The target is a bacterial protein containing a STAS/SEC14 domain, and the sequence below may be only one domain of it. The binder is a nanobody, numbered sequentially along the chain. The structures and binding effects described here are plausible, but they are all computed and none was measured.

Target sequence: MNPEVSFDHPSRIITMRFVGTVNYDTLIGFMTHLLEHPEFNQEYDGICDTRDAVLELSYEDLIKFRAWLETRDRDGKSRGRWAIVADTNLNYATSRMWEGLSAGYYASLRVFKNEEDALAWLHARA

The site combines helical residues (Y59 to D61, N89 to T94, R96, M97 and E99 to L101) with loop residues (V54 to S58, T88 and K113). It offers greasy surface at L57, L90, A93, M97 and L101, aromatic rings at Y59 and Y92, acids at E56, E60, D61 and E99, and bases at R96 and K113.

Starting binder: EVQLVESGGGLVQTGGSLRLSCTASGSISSFDLTGWYRQVPGTQYELVAGIASNGYTFYEDSVKGRFTISRDNAKNTLYLQMNSLKPEDTGMYYCAGYRLRGRSISWGQGTQVTVSS

In silico complex, binder last:
């Protein structure tokens, strides 16, 4: 499945693993699949793993994506922390741009070059 | 084929300032994203700062508040103003430009920044 979505209910973490080209239309499709998933919970933390993907998302695409997210959650914002794993220069730069543009939507969002650091950050509670 | 050429590196003492320039041989506004990377010899490139085609800027946490990225489209030049320099800022600084539709990255040759105690 694309994305591959899994739920770890004991740790309250959602994992999405993207494969292939991710442009605006496919991103919206992926996020719709997540938000409509029976196990989805907006209180969970999350990981977006982009290591098998190529992010083809411009600044304008990300602005549209931010607006789309806000129309789908009338009561506010995601309540979880979200980690993006990106290990290519393009995916990392695109993800860092989203990190800035998504300010105020997530509890927090951070970009990592490997999954181990992302998981460590999500397990490190205040 | 757009070439990128950096200048403005050098030796500076802790607390000092440098301004790096990156001049493109063609239109710098043709990139969807431009930025500065740095590398300590033998390590991975680290993104320092980026600027999107519409002027949106973002920074690595360790440089935020000290470095400022800017772009002059008329001069086809990307700038990095580096203030309050620390020895940890020592490295080879590269400018880079991304074209998403072509999935291509253009890199400069680099300019050395050395910050002494």

## Variant 1: F58W + R103K

Against the starting design, the F58W + R103K variant lost heavily on predicted affinity. In the binder, F58 (CDR2) had packed against the target's R96 and M97, while R103 (CDR3) had formed a salt bridge with E56 and an H-bond to T21. Neither new side chain could be placed with confidence. Tryptophan's extra bulk may have fitted poorly, since lysine at least kept the positive charge, but the pair was not separated. The starting design remained the best so far.

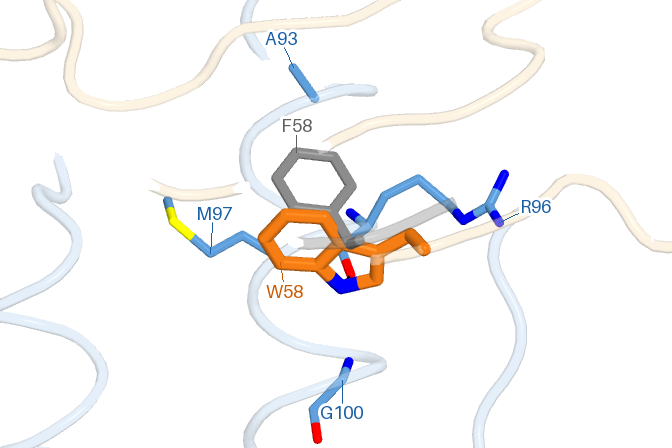
Close-up of F58W, with the old side chain in gray, the new one in orange and target residues A93, R96, M97 and G100 in blue. Here and below, any dashes link polar atoms that lie close in one sampled model; the discussion ignores those that don't recur across predictions.

## Variant 2: F58Y + Y59F

The binder was modified through F58Y + Y59F, and its predicted affinity for the target fell sharply. Both positions are in CDR2. Binder F58 had packed on the target's R96 and M97, and its neighbor Y59 had reached R96 with a backbone H-bond, which does not use the side chain. The prediction gave no reliable position for either replacement. One possible cause is the polar hydroxyl that tyrosine brought to a greasy contact, though the two mutations cannot be told apart. Neither was kept.

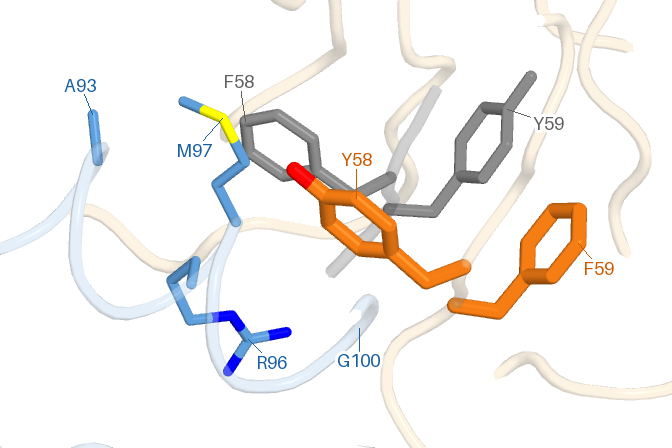
Close-up of F58Y and Y59F, with target residues A93, R96, M97 and G100.

## Variant 3: A52F + Y56T

Upon A52F + Y56T, the complex with the target was predicted to form far less readily. In CDR2 of the binder, A52 had sat against the target's Y59, and Y56 had covered Y59, M97 and L101. No dependable pose came back for the variant. A large phenylalanine in place of a small alanine may have crowded the interface, but the loss of the Y56 ring came with it, so the blame stays shared. The starting design was retained.

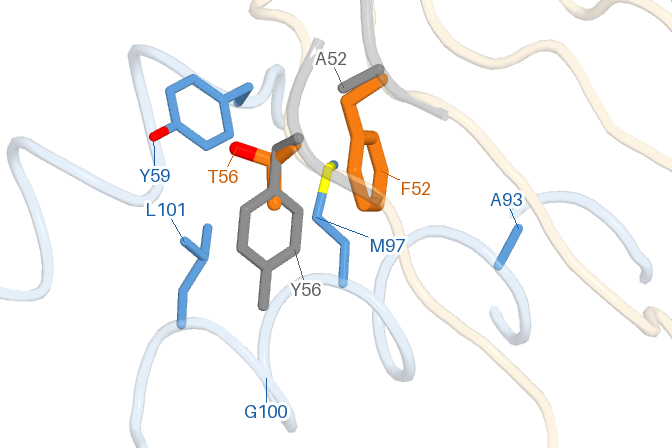
Close-up of Y56T and A52F, with the variant laid onto the earlier design's pose and target residues Y59, A93, M97, G100 and L101 shown.

## Variant 4: G102S

The G102S variant bound the target much better, according to the prediction. Position 102 is in CDR3 of the binder and had no steady target contact before or after the mutation. Instead, the whole pose shifted. Binder D32 (CDR1) gained packing on the target's S58 and Y59 and an H-bond to the backbone of Y59, while Y56 lost Y59 and M97, and F58 lost M97. Serine is less flexible than glycine and may have steadied the loop, but the contacts do not show this. G102S was carried forward as the best design so far.

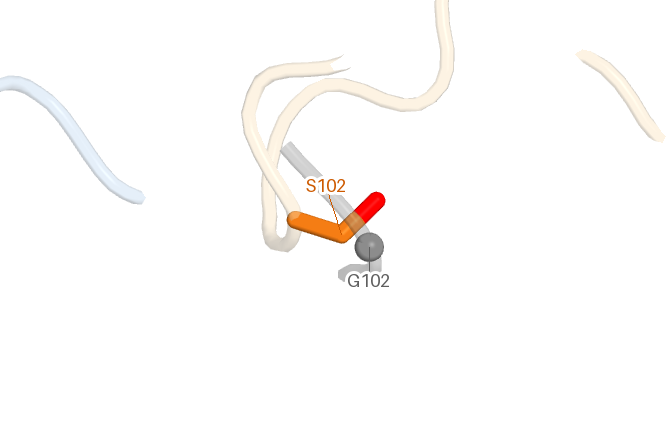
Close-up of G102S, with the old binder laid onto the new pose and no target residue close enough to be drawn.

## Variant 5: S53I + S104R

Against the best design so far, the S53I + S104R variant won on predicted affinity. Binder residue 53 (CDR2) packed on the target's Y59 both before and after, and residue 104 (CDR3) only grazed L90 in either form. Isoleucine offers more greasy surface to the Y59 ring than serine does, which may have helped, but the share of each mutation is unknown. Both were carried forward.

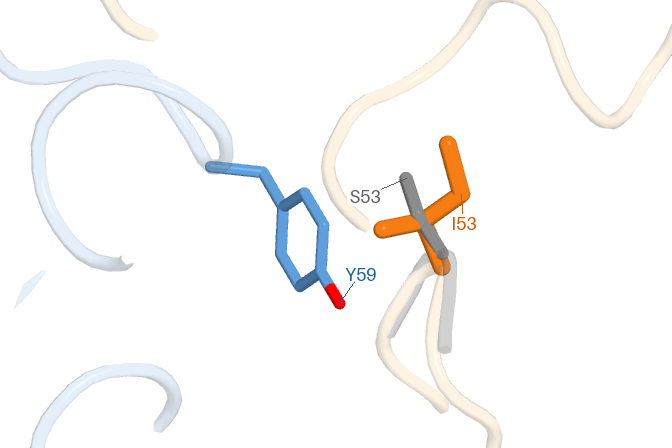
Close-up of S53I, with target residue Y59.

## Variant 6: L33I + R103Q

The binder was modified through L33I + R103Q, and its predicted affinity for the target held about steady. In the new pose, binder R103 packed on the target's V54, E56 and L90 and made H-bonds to the backbone of L55 and to N91. Glutamine kept all of this except the N91 bond. In CDR1, I33 held the old contact with A93 and added M97, while binder D32 and L100 let go of M97. Both replacements were close in size to the originals, which may be why little changed. Neither was adopted.

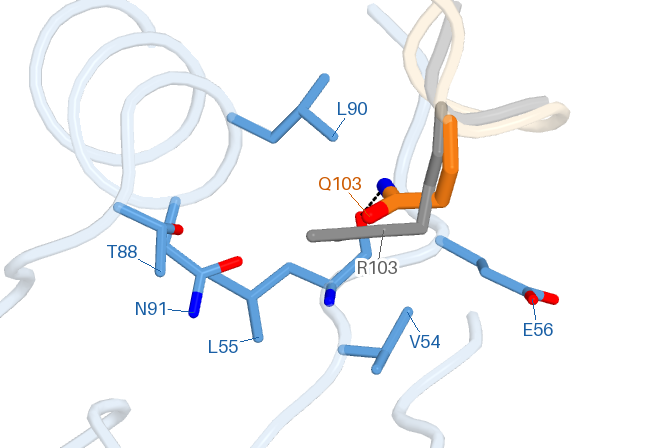
Close-up of R103Q, with target residues V54, L55, E56, T88, L90 and N91.

## Variant 7: Y56K + R101E

Upon Y56K + R101E, the complex with the target was predicted to form far less readily. Binder Y56 had made an H-bond to the target's E99 and packed on G100. Binder R101 (CDR3) had paired with D61 in a salt bridge and made an H-bond to S58. With both mutations in place, the predicted pose could not be trusted. Glutamate at 101 would have set a negative charge near the negative D61, a likely source of repulsion, though Y56K may have contributed. The best design so far stood.

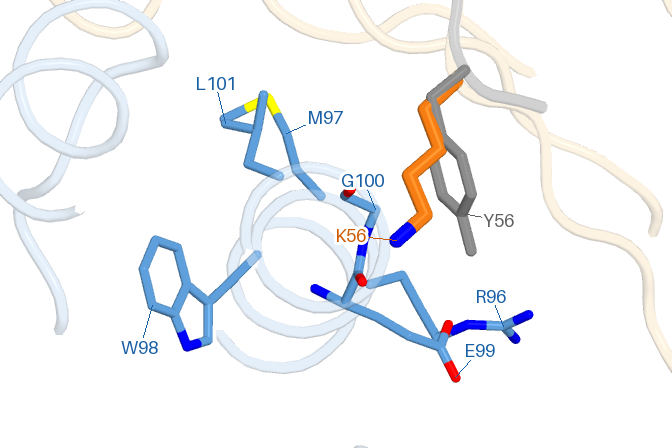
Close-up of Y56K, with the variant laid onto the earlier design's pose and target residues R96, M97, W98, E99, G100 and L101 shown.

## Variant 8: F58L

The F58L variant bound the target much worse, according to the prediction. This mutation was made alone, so the loss belongs to it. Leucine still packed on the target's R96, as phenylalanine had. Elsewhere, binder R103 gave up its H-bonds to the L55 backbone and N91 for an H-bond to T21 and a salt bridge with E56. The missing aromatic ring is the plainest candidate for the cause. F58 was kept.

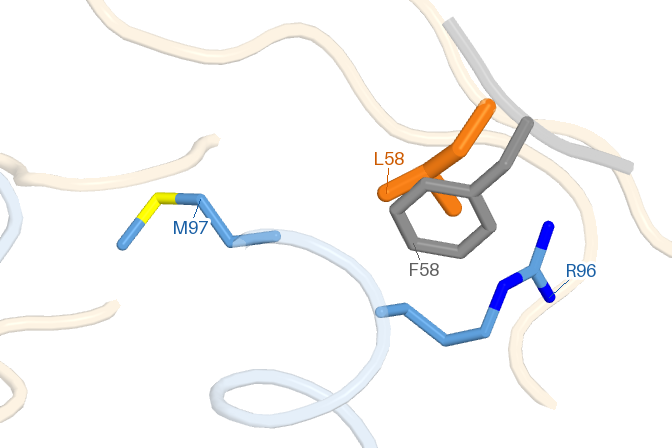
Close-up of F58L, with target residues R96 and M97.

## Variant 9: R103L

Against the best design so far, the R103L variant roughly tied on predicted affinity. Leucine kept the packing on the target's V54 and E56 but lost contact with L90 and both H-bonds, to the L55 backbone and to N91. Those bonds may therefore have added little overall, with leucine's greasy packing perhaps making up for them. The arginine stayed in the design.

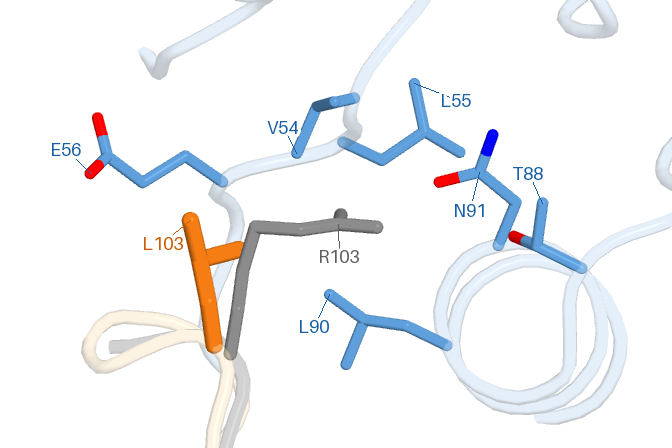
Close-up of R103L, with target residues V54, L55, E56, T88, L90 and N91.

## Variant 10: D32Y + Y56L

The binder was modified through D32Y + Y56L, and its predicted affinity for the target fell sharply. Binder D32 had packed on the target's S58, Y59 and M97 and made an H-bond to the backbone of Y59. Y56 had made an H-bond to E99 and packed on G100. Neither new residue settled into a believable position. Tyrosine is much bulkier than aspartate and may not have fitted, but Y56L changed at the same time. Both mutations were dropped.

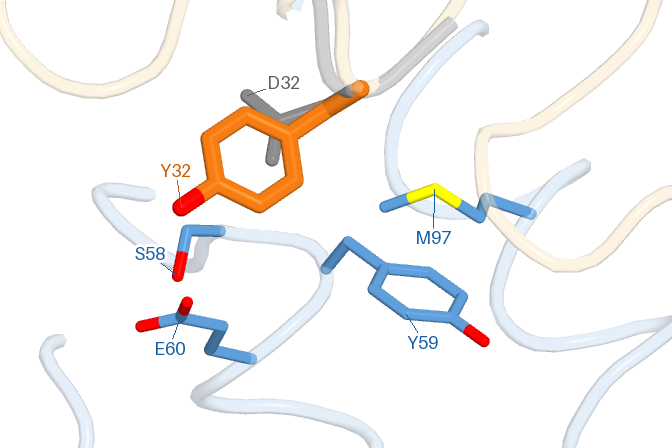
Close-up of D32Y, with the variant laid onto the earlier design's pose and target residues S58, Y59, E60 and M97 shown.

## Variant 11: Y98K + R103P

Upon Y98K + R103P, the complex with the target was predicted to form far less readily. Binder Y98 (CDR3) had packed on the target's L90 and A93. Lysine kept L90, lost A93 and gained an H-bond to the backbone of L57. Proline at 103 lost both of arginine's H-bonds and most of its packing. Nearby, binder L100 lost T94 and M97. Proline's rigidity may have disturbed the loop, but Y98K cannot be cleared. The best design so far did not change.

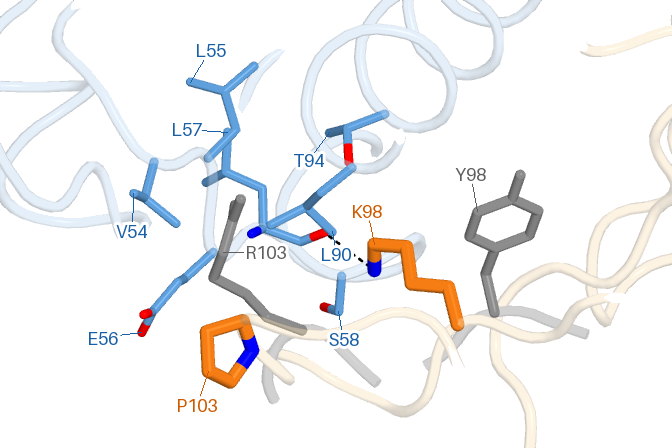
Close-up of R103P and Y98K, with target residues V54, L55, E56, L57, S58, L90 and T94.

## Variant 12: F58A

The F58A variant bound the target much worse, according to the prediction. Binder F58 had packed on the target's R96. Alanine, which removes nearly the whole side chain, left no pose worth relying on. The likeliest reason is the lost bulk and aromatic surface. Phenylalanine stayed.

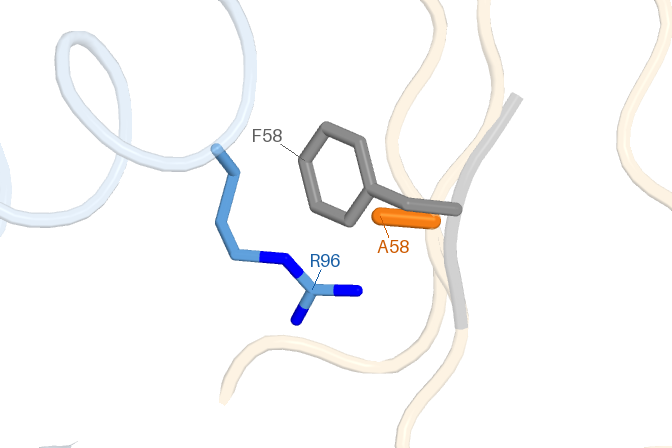
Close-up of F58A, with the variant laid onto the earlier design's pose and target residue R96 shown.

## Variant 13: I53R + Y98M

Against the best design so far, the I53R + Y98M variant won on predicted affinity. Arginine at binder position 53 still packed on the target's Y59 and added a salt bridge with E60. Methionine at 98 kept L90 but lost A93, which binder L47 picked up while leaving Y92. Binder R101 also gained packing on E56. The new pairing of opposite charges at E60 may explain part of the gain, though the mutations were not tested apart. Both were carried forward.

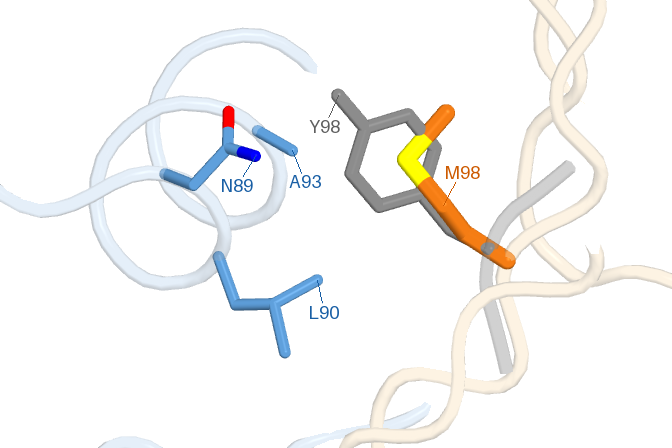
Close-up of Y98M, with target residues N89, L90 and A93.

## Variant 14: F58Y + R101D

The binder was modified through F58Y + R101D, and its predicted affinity for the target fell sharply. Tyrosine at 58 kept R96 and gained an H-bond to the target's Y92. Aspartate at 101 kept only packing on S58, losing the H-bond there, the salt bridge with D61 and the contact with E56. Other binder contacts went too: Y59 with R96, E60 with K113 and M98 with L90. Placing an acid near the target's D61 probably hurt, but F58Y may share the blame. Neither was adopted.

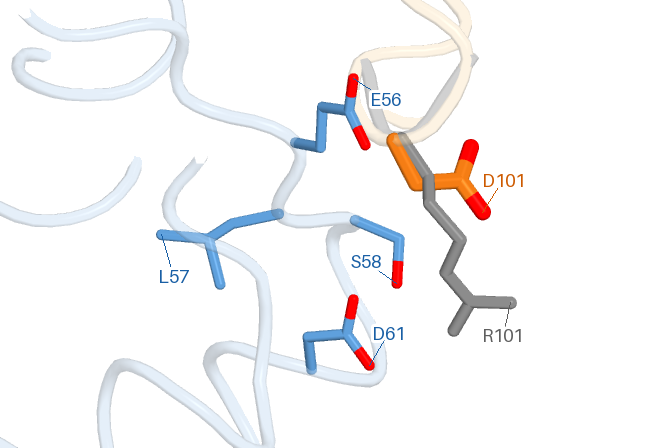
Close-up of R101D, with target residues E56, L57, S58 and D61.

## Variant 15: N54R + Y56T

Upon N54R + Y56T, the complex with the target was predicted to form about as readily. Binder residue 54 (CDR2) packed on the target's Y59 in both forms. Threonine at 56 held G100 and added L101. Binder L33 gained M97 and A52 gained Y59, while E60 lost its salt bridge with K113. These gains and losses may have roughly cancelled. The best design so far was left as it was.

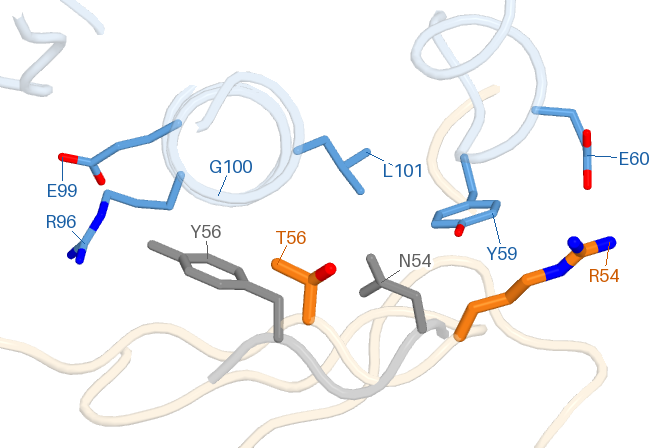
Close-up of Y56T and N54R, with target residues Y59, E60, R96, E99, G100 and L101.

## Variant 16: D32Q + R103W

The D32Q + R103W variant bound the target much worse, according to the prediction. Glutamine at binder position 32 kept the H-bond to the backbone of the target's Y59 but lost M97. Tryptophan at 103 packed on E56, L57 and S58, giving up V54, L90 and both H-bonds. Binder L100 also lost T94 and M97. Tryptophan's bulk may have pushed the loop out of place, though D32Q could have added to the harm. Neither was kept.

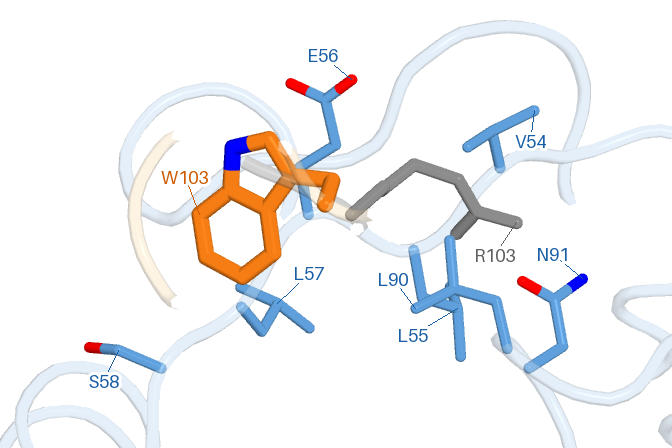
Close-up of R103W, with target residues V54, L55, E56, L57, S58, L90 and N91.

## Variant 17: Y56I

Against the best design so far, the Y56I variant roughly tied on predicted affinity. Binder Y56 had packed on the target's G100, and isoleucine did the same while adding L101. Binder E60 lost its salt bridge with K113, and binder D61 gained one with R110. A greasy side chain seems to have served about as well here as an aromatic one. Tyrosine was retained.

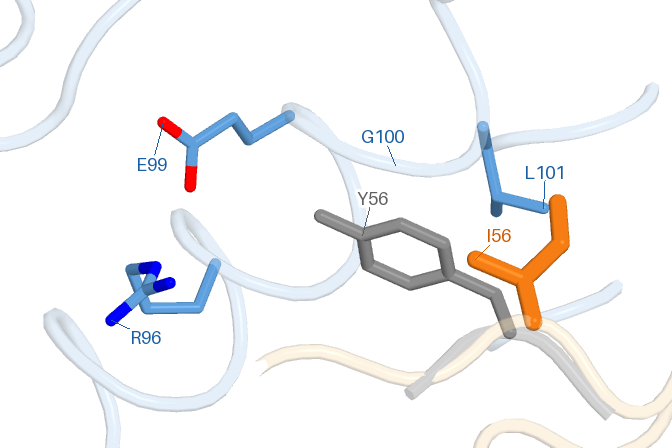
Close-up of Y56I, with target residues R96, E99, G100 and L101.

## Variant 18: F58R

The binder was modified through F58R, and its predicted affinity for the target fell sharply. Phenylalanine had packed on the target's R96, and arginine could not be positioned with any confidence. Two positive side chains near each other would be expected to repel. F58 stayed.

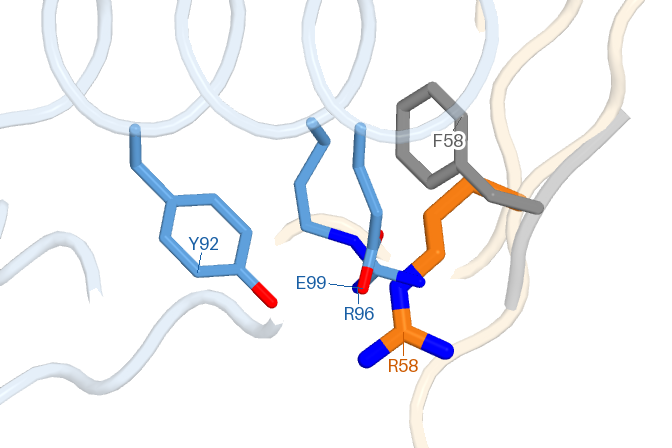
Close-up of F58R, with the variant laid onto the earlier design's pose and target residues Y92, R96 and E99 shown.

## Best design overall

The best design overall was the I53R + Y98M variant, which also carried G102S and S104R. Compared with the start, it reads S53R, Y98M, G102S and S104R, and its predicted affinity was far better.

Final binder: EVQLVESGGGLVQTGGSLRLSCTASGSISSFDLTGWYRQVPGTQYELVAGIARNGYTFYEDSVKGRFTISRDNAKNTLYLQMNSLKPEDTGMYYCAGMRLRSRRISWGQGTQVTVSS

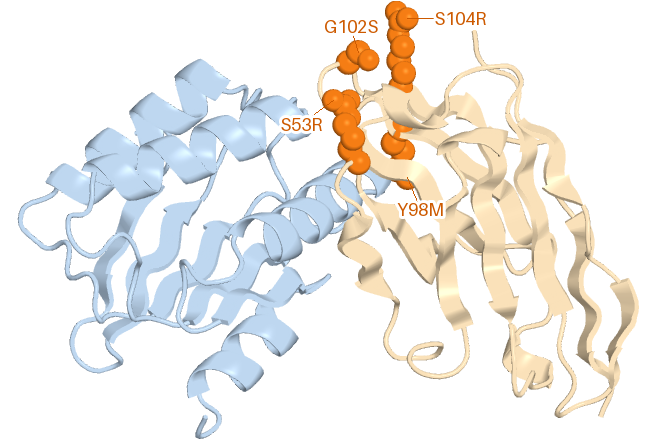
The whole final complex, with the target in pale blue, the binder in pale orange and the side chains that differ from the start as orange spheres.

## What this target wants from a binder

The predictions favor phenylalanine at binder position 58, against the target's R96. Leucine, alanine and arginine each failed there alone, and tryptophan and tyrosine failed in company.

They also favor a positive residue at 101, near the target's D61 and S58. Both acids tried there did badly, though always beside another mutation. Arginine at 53 can pair with E60, and a greasy or aromatic residue at 98 can cover L90. Aspartate at 32 is worth keeping for its bond to the Y59 backbone, although its replacements were only tested in pairs.

Serine at 102 gave a large predicted gain by itself without touching the target, so loop residues away from the contact surface deserve attention too.

Other positions look more forgiving. Isoleucine could replace Y56 at little cost, and leucine could replace R103. Proline and tryptophan at 103 are best avoided, as is phenylalanine at 52, with the caution that each was tried only alongside another mutation.